User: The target is a DUF4352 domain-containing protein from Amycolatopsis: MARQSVDTQQVTLTGTDAGGTSPTAEGDIVDTGGTVFLLVSNTGASPATVTVQSQATYYGLDVEDLAVSVPAGATRAIGPLITEPFGFPASDANYKRAFVDYTGTVADLKRSVLSLT

The starting design is a 78-residue minibinder: SSAVLYFIFYDGDGNRIGTPEQNVPFSDDDELLRAIMEFFISGANELLDEVDDEEFADLIREARDKVEELLEEFDRHH

A model of the two together, with the target as the first chain:
Amino acid sequence: MARQSVDTQQVTLTGTDAGGTSPTAEGDIVDTGGTVFLLVSNTGASPATVTVQSQATYYGLDVEDLAVSVPAGATRAIGPLITEPFGFPASDANYKRAFVDYTGTVADLKRSVLSLT
Amino acid sequence: SSAVLYFIFYDGDGNRIGTPEQNVPFSDDDELLRAIMEFFISGANELLDEVDDEEFADLIREARDKVEELLEEFDRHH
């Protein structure tokens, strides 16, 4: 099983379906950008956590991952997914993309990756 | 329905800079997306008040200006 590459949906002037699909336990690969965000809804009865992995260091120390709680019944809009802290460097096959991890009952989550521009 | 909007940046020192979480109501996807665009703009303006690095500030302004343009077009179609 491998991470799922999630397409970025451009917000359009005539409407955008932000309902999304369920992630898997393997997590996602998503685009980064100054107006890119992750929309997550939890329709289940148990809390979940969404973690955007940081690929940055500061003075040789790893910058902390961005972990966001999504309680039962909640929706979170997480972003912007800024390339500098979250995106992989040019030496990586995932250049400028980020890894997102999910804990909890992933079948009860729906997510979309949206760009405002 | 309602959503909690979450806006966080990392500064050049590795600290998280963000705005307070905001709970916004919405009845459809358009209202949610509009609320997200407004929240991005507000968060960008707050961050600009604190950022000293001009290169980073320019990136924030560019993103904000693009989202402002989209919001204006969005409102004209709705």
């Amino acid at each position: 099983m491998a991470r799922q590459s999630v397409d970025t949906q451009q917000v359009t002037l005539t409407g955008t379906d932000a309902g999304g699909t369920s992630p898997t336990a393997e997590g996602d690969i998503v685009d980064t950008g100054g107006t890119v965000f992750l929309l997550v809804s939890n329709t289940g009865a148990s809390p979940a956590t969404v973690t955007v992995q940081s690929q940055a260091t500061y003075y040789g120390l790893d910058v902390e991952d961005l972990a966001v709680s999504v309680p039962a019944g909640a929706t979170r809009a997480i972003g912007p997914l800024i390339t500098e802290p979250f995106g992989f460097p040019a030496s990586d096959a995932n250049y400028k993309r980020a890894f997102v991890d999910y804990t909890g009952t992933v079948a009860d989550l729906k997510r979309s990756v949206l760009s405002l521009t | 329905s309602s959503a909690v909007l979450y806006f966080i940046f990392y500064d050049g020192d590795g600290n998280r800079i963000g705005t307070p979480e905001q709970n916004v109501p919405f009845s459809d996807d358009d209202e949610l997306l509009r609320a997200i665009m407004e929240f991005f703009i507000s968060g960008a303006n707050e961050l600009l008040d604190e950022v000293d690095d001009e290169e980073f500030a320019d990136l924030i302004r560019e993103a904000r200006d693009k989202v402002e343009e989209l919001l204006e077009e969005f409102d004209r179609h709705h």

Where do they meet?

Model: The binder's first strand pairs with the target strand running from T75 to G79, and the following loop reaches target Y58, P85 and F86. Binder helix 1 covers target F37, L39 and L116, while helix 2 lies along target V11, L13, L116 and T117. All structures and outcomes here come from a prediction model, so real binding may differ.

User: What does the first trial, L5→D + G12→E, do?

Model: Binder L5 grazes target A77, and binder G12 grazes target Y58. The pair is predicted to be damaging, with no reliable placement of the binder. A charge on the pairing strand may be costly, though either mutation could be responsible. The starting design remains the current lead.

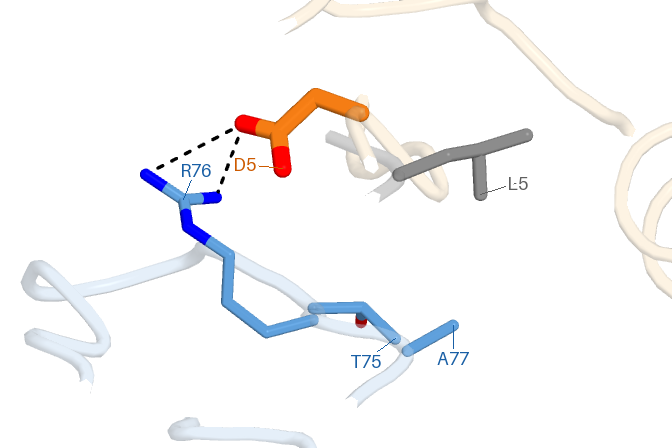
L5→D near target T75, R76 and A77, with the old side chain gray, the new one orange and target residues blue. Each close-up shows one of several predicted models, with close polar atoms joined by dashes; the discussion ignores those that don't recur across predictions.

User: And G12→L alone?

Model: Replacing that glycine near target Y58 is predicted to be tolerated, without displacing the current lead. Leucine only brushes target E84, so it probably finds little surface to bury.

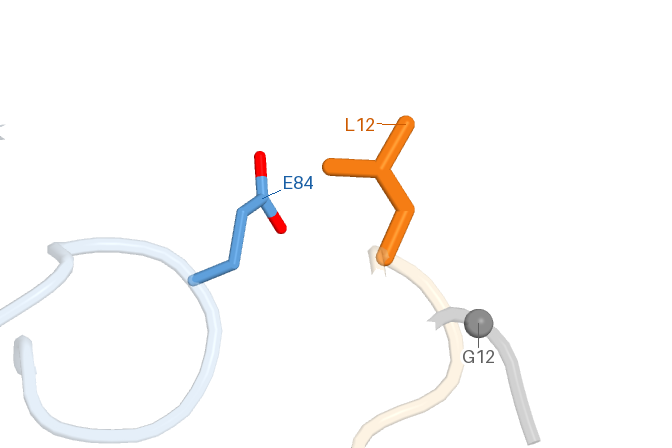
G12→L near target E84, with the old binder laid onto the new pose.

User: What about D29→E + I36→E?

Model: Binder D29 hydrogen-bonds to the backbone of target A18, close to the like charge of target D17. Binder I36 rests against target F37, A77 and L116. This trial is a predicted loss and is set aside. The complex becomes uncertain, plausibly because E36 puts a charge in a hydrophobic patch, although its effect is not isolated.

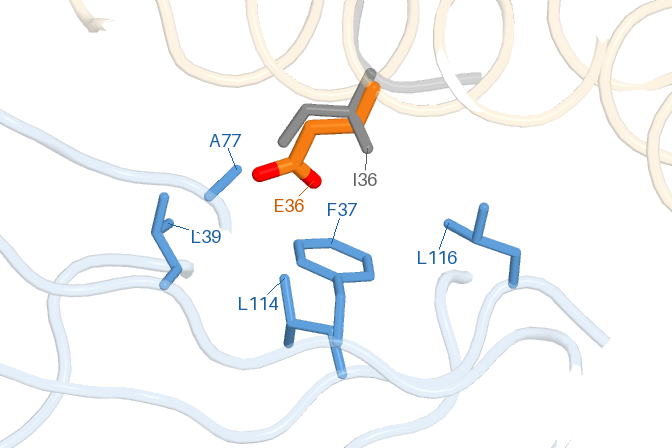
I36→E among target F37, L39, A77, L114 and L116, with the variant laid onto the earlier design's pose.

User: How does I8→A fare?

Model: Binder I8 touches target L66 and forms a backbone hydrogen bond with target G79. Alanine is predicted to strengthen binding and enters the current lead. It keeps both interactions, while binder Y10 trades target V63 and E64 for I82, and binder N15 gains a hydrogen bond to target Y58. The smaller side chain may let the strand and loop settle differently.

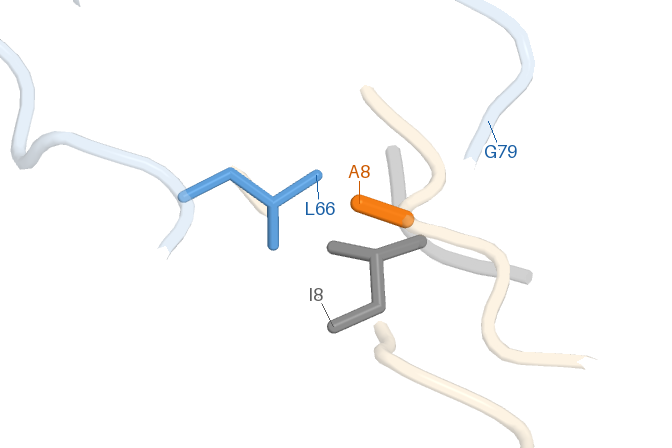
I8→A beside target L66 and G79.

User: What happens with L70→I?

Model: Binder L70 lies against target V11 and L116. The swap is predicted to weaken binding, so leucine stays. Isoleucine only skims L116, and binder F74 loses target L13. Branching close to the backbone may shorten its reach and suit the helix less well.

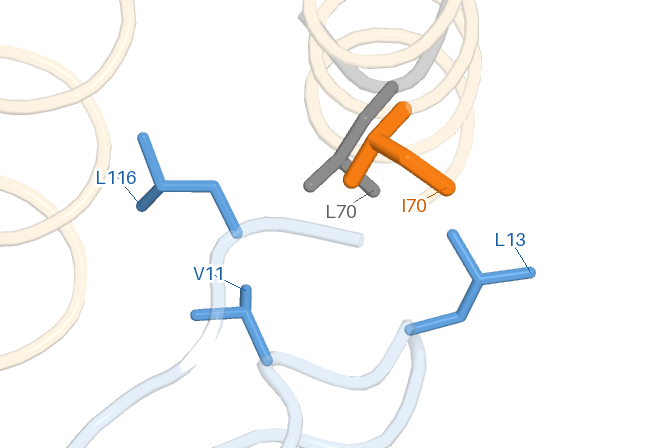
L70→I near target V11, L13 and L116.

User: And V4→F + L32→A?

Model: Binder V4 makes backbone hydrogen bonds with target T75 and A77 and leans on target R76, while binder L32 touches target L39. The result is a large predicted loss, and neither mutation is kept. No dependable arrangement emerges. Crowding at the strand or lost hydrophobic contact from the helix could each contribute.

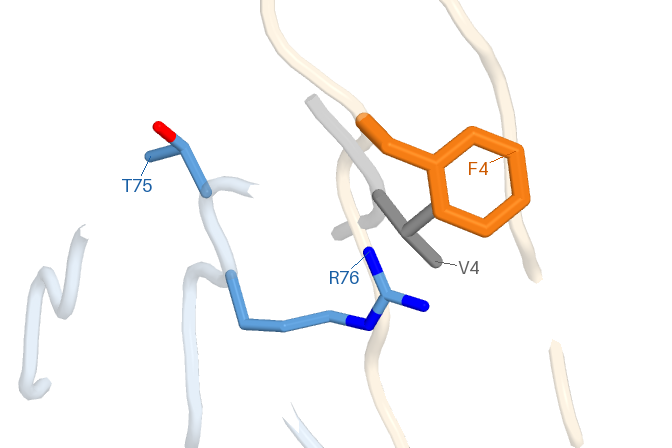
V4→F beside target T75 and R76.

User: What about L5→I + Y6→L?

Model: Binder L5 has slight contact with target A77. Binder Y6 touches target V68 and R76, and its backbone bonds to target A77 and G79. Together the mutations give a predicted gain and join the current lead. I5 sits more fully against A77, and L6 keeps V68 and the backbone bonds while releasing R76. Isoleucine's preference for strands may help, but the credit belongs to the pair.

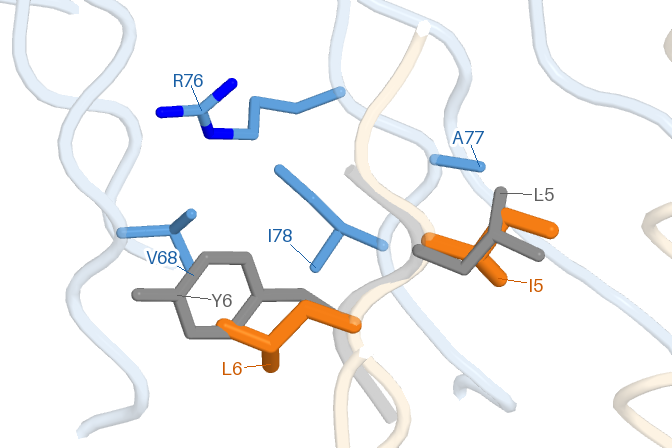
Y6→L and L5→I alongside target V68, R76, A77 and I78.

User: What does F40→I do?

Model: Binder F40 spans target G34, T35, P80 and L116. This mutation is predicted to be severely damaging and is dropped. The model can no longer place the binder with confidence, suggesting that isoleucine cannot fill the space the ring covers.

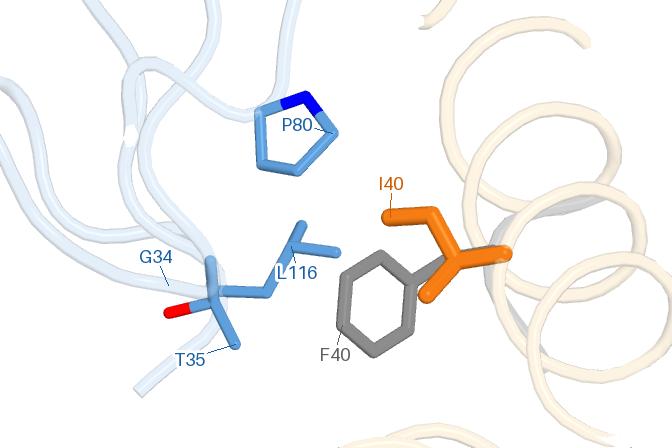
F40→I among target G34, T35, P80 and L116.

User: And F74→L?

Model: Binder F74 meets target L13. Leucine brings a predicted loss, leaving the current lead unchanged. It still touches L13, but binder H77 no longer does. The larger ring may hold this end of helix 2 in a better position.

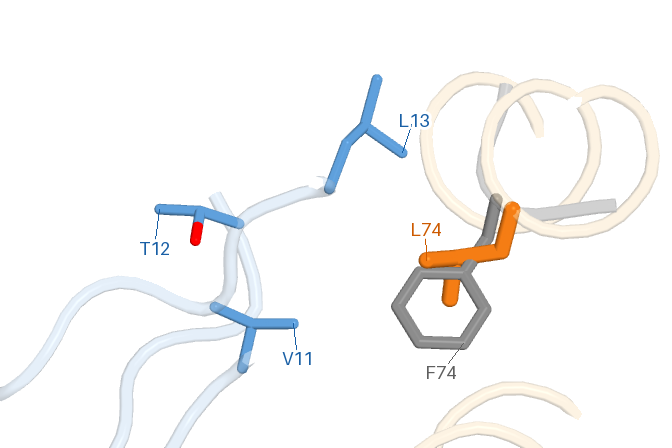
F74→L near target V11, T12 and L13.

User: How about F7→L + G12→A?

Model: Binder F7 lies along target I78, G79 and P80, while binder G12 has no consistent partner on the target. The combination is predicted to be strongly advantageous and becomes the current lead. L7 reaches target F37, and binder I36 picks up target L39 and L116, though some neighboring contacts go. A12 stays clear of the target. Leucine may fit the hydrophobic center better, and alanine may stiffen the loop, but their shares are unknown.

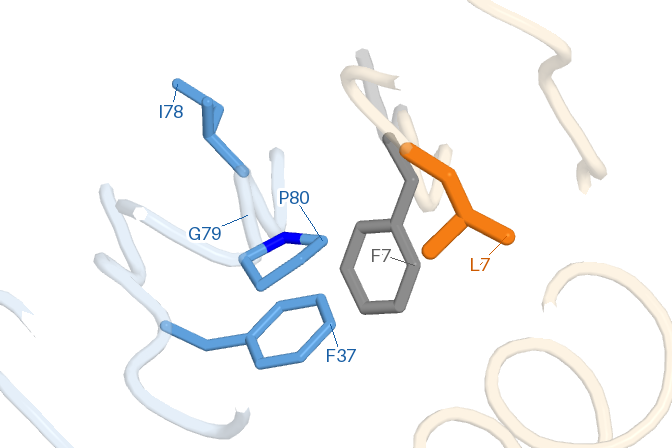
F7→L among target F37, I78, G79 and P80.

User: What follows from L7→I + N15→Q + L32→I?

Model: Binder L7 touches target F37, binder N15 hydrogen-bonds to target Y58, and binder L32 grazes target L39. The trio is predicted to weaken binding greatly and is not carried forward. I7 still meets F37, Q15 touches Y58 without the hydrogen bond, and I32 brushes L39 and target T75. Binder I36 loses L39, and binder R16 loses a backbone bond to target E64. These modest shifts do not fully explain so large a drop.

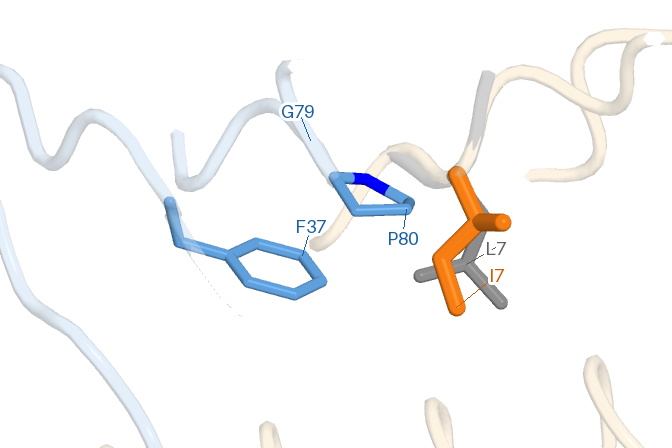
L7→I near target F37, G79 and P80.

User: And L70→F?

Model: Binder L70 still bridges target V11 and L116. Phenylalanine is predicted to be tolerated, with no clear advantage, so the current lead stands. The ring touches target V11, T12 and L13 but leaves L116, apparently exchanging one patch for another.

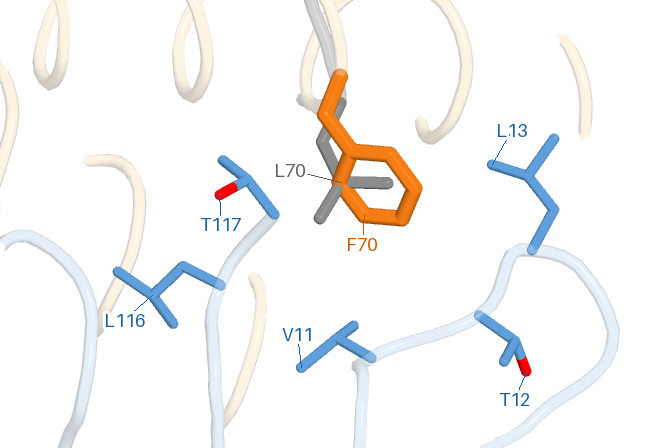
L70→F among target V11, T12, L13, L116 and T117.

User: What about R16→Y + D29→H?

Model: Binder R16 hydrogen-bonds to the backbone of target E64 and D65 and touches target L66. Binder D29 bonds to target A18 beside acidic D17. The predicted effect is neutral, and the pair is not adopted. Y16 makes no lasting target contact, while H29 keeps the A18 bond and rests against D17. Relief of charge repulsion may offset the lost arginine bonds.

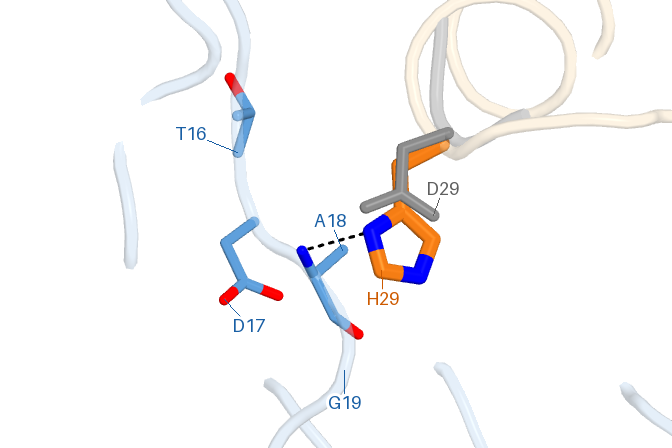
D29→H beside target T16, D17, A18 and G19.

User: How does N15→R + A63→I + L70→K turn out?

Model: Binder N15 bonds to target Y58, binder A63 skims target G34 and T35, and binder L70 contacts target V11 and L116. This trial yields a predicted gain, and all three mutations enter the current lead. R15 lies against Y58 without the hydrogen bond, and I63 makes firmer contact with G34. K70 hydrogen-bonds to the backbone of V11 and L116 and touches target T117. Lysine's long, polar-tipped chain may suit those exposed backbone groups, though no single mutation can claim the gain.

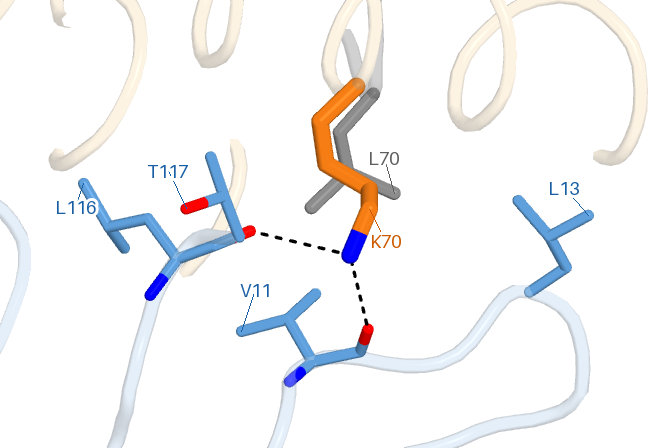
L70→K near target V11, L13, L116 and T117.

User: And R16→M + I63→V?

Model: Binder R16 bonds to the backbone of target E64 and D65 and touches E64 and L66, while binder I63 covers target G34. Binding is predicted to weaken, so both original residues stay. M16 only grazes L66, and V63 makes faint contact with G34 and target T35. Both lose contact, but since R16 is replaced without net cost in the tyrosine pair, it cannot simply take the blame.

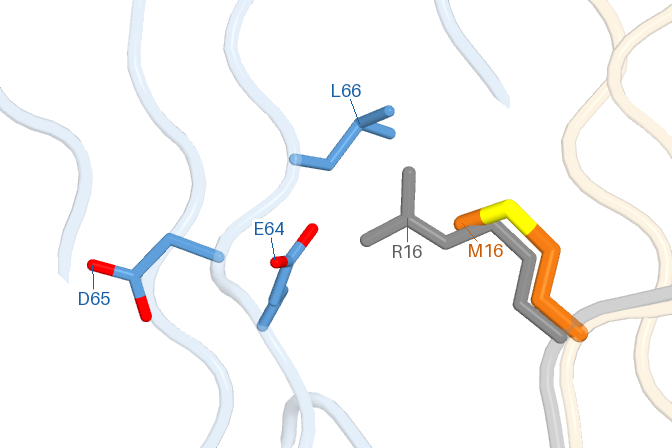
R16→M beside target E64, D65 and L66.

User: What does E73→R do?

Model: Binder E73 is just within reach of target L13. Reversing the charge leaves predicted binding about the same, and the current lead holds. Arginine lies more closely against L13, but this peripheral contact seems to add little.

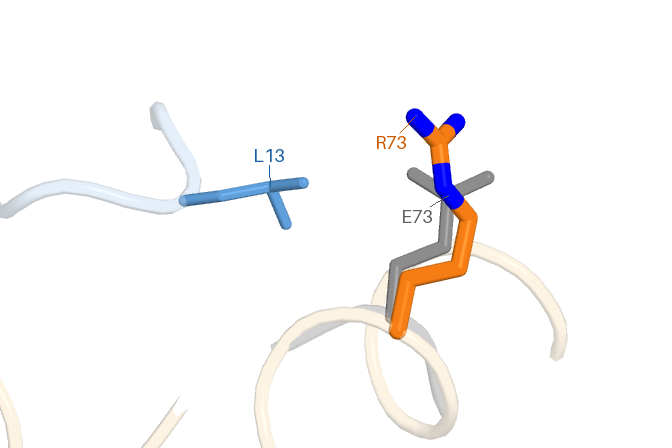
E73→R beside target L13.

User: Which design is best overall?

Model: The one carrying L5→I + Y6→L + F7→L + I8→A + G12→A + N15→R + A63→I + L70→K. It shows a large predicted gain over the start, and its interface is modelled with confidence.

Its sequence is: SSAVILLAFYDADGRRIGTPEQNVPFSDDDELLRAIMEFFISGANELLDEVDDEEFADLIREIRDKVEEKLEEFDRHH

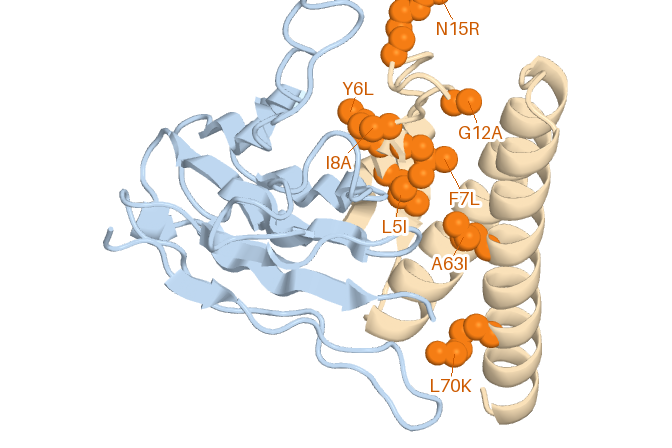
The whole final complex, with the target pale blue, the binder pale orange and side chains that differ from the start as orange spheres.

User: What does this target want from a binder?

Model: The predictions favor a strand whose backbone, at binder positions 4, 6 and 8, pairs with target T75, A77 and G79. Nonpolar, nonaromatic side chains suit it: alanine at 8 helps alone, while I5, L6 and L7 help within combinations.

Over the hydrophobic patch of target F37, P80 and L116, the predictions favor binder I36 and especially the ring of F40. Binder F74 is preferred to leucine near target V11 and L13. Position 70 accepts leucine or phenylalanine, and the best design uses lysine to reach the target backbone, alongside I63 against target G34. In the loop, it places binder Y10 against target P85 and F86, R15 against target Y58, and R16 along the backbone of target E64 and D65. Binder positions 12 and 73 appear more permissive.

The clearest changes to avoid are isoleucine at binder 40 or 70 and leucine at 74. Acidic residues at 5 or 36, a ring at 4 and replacements for L32 are also suspect, although each appears only alongside other mutations.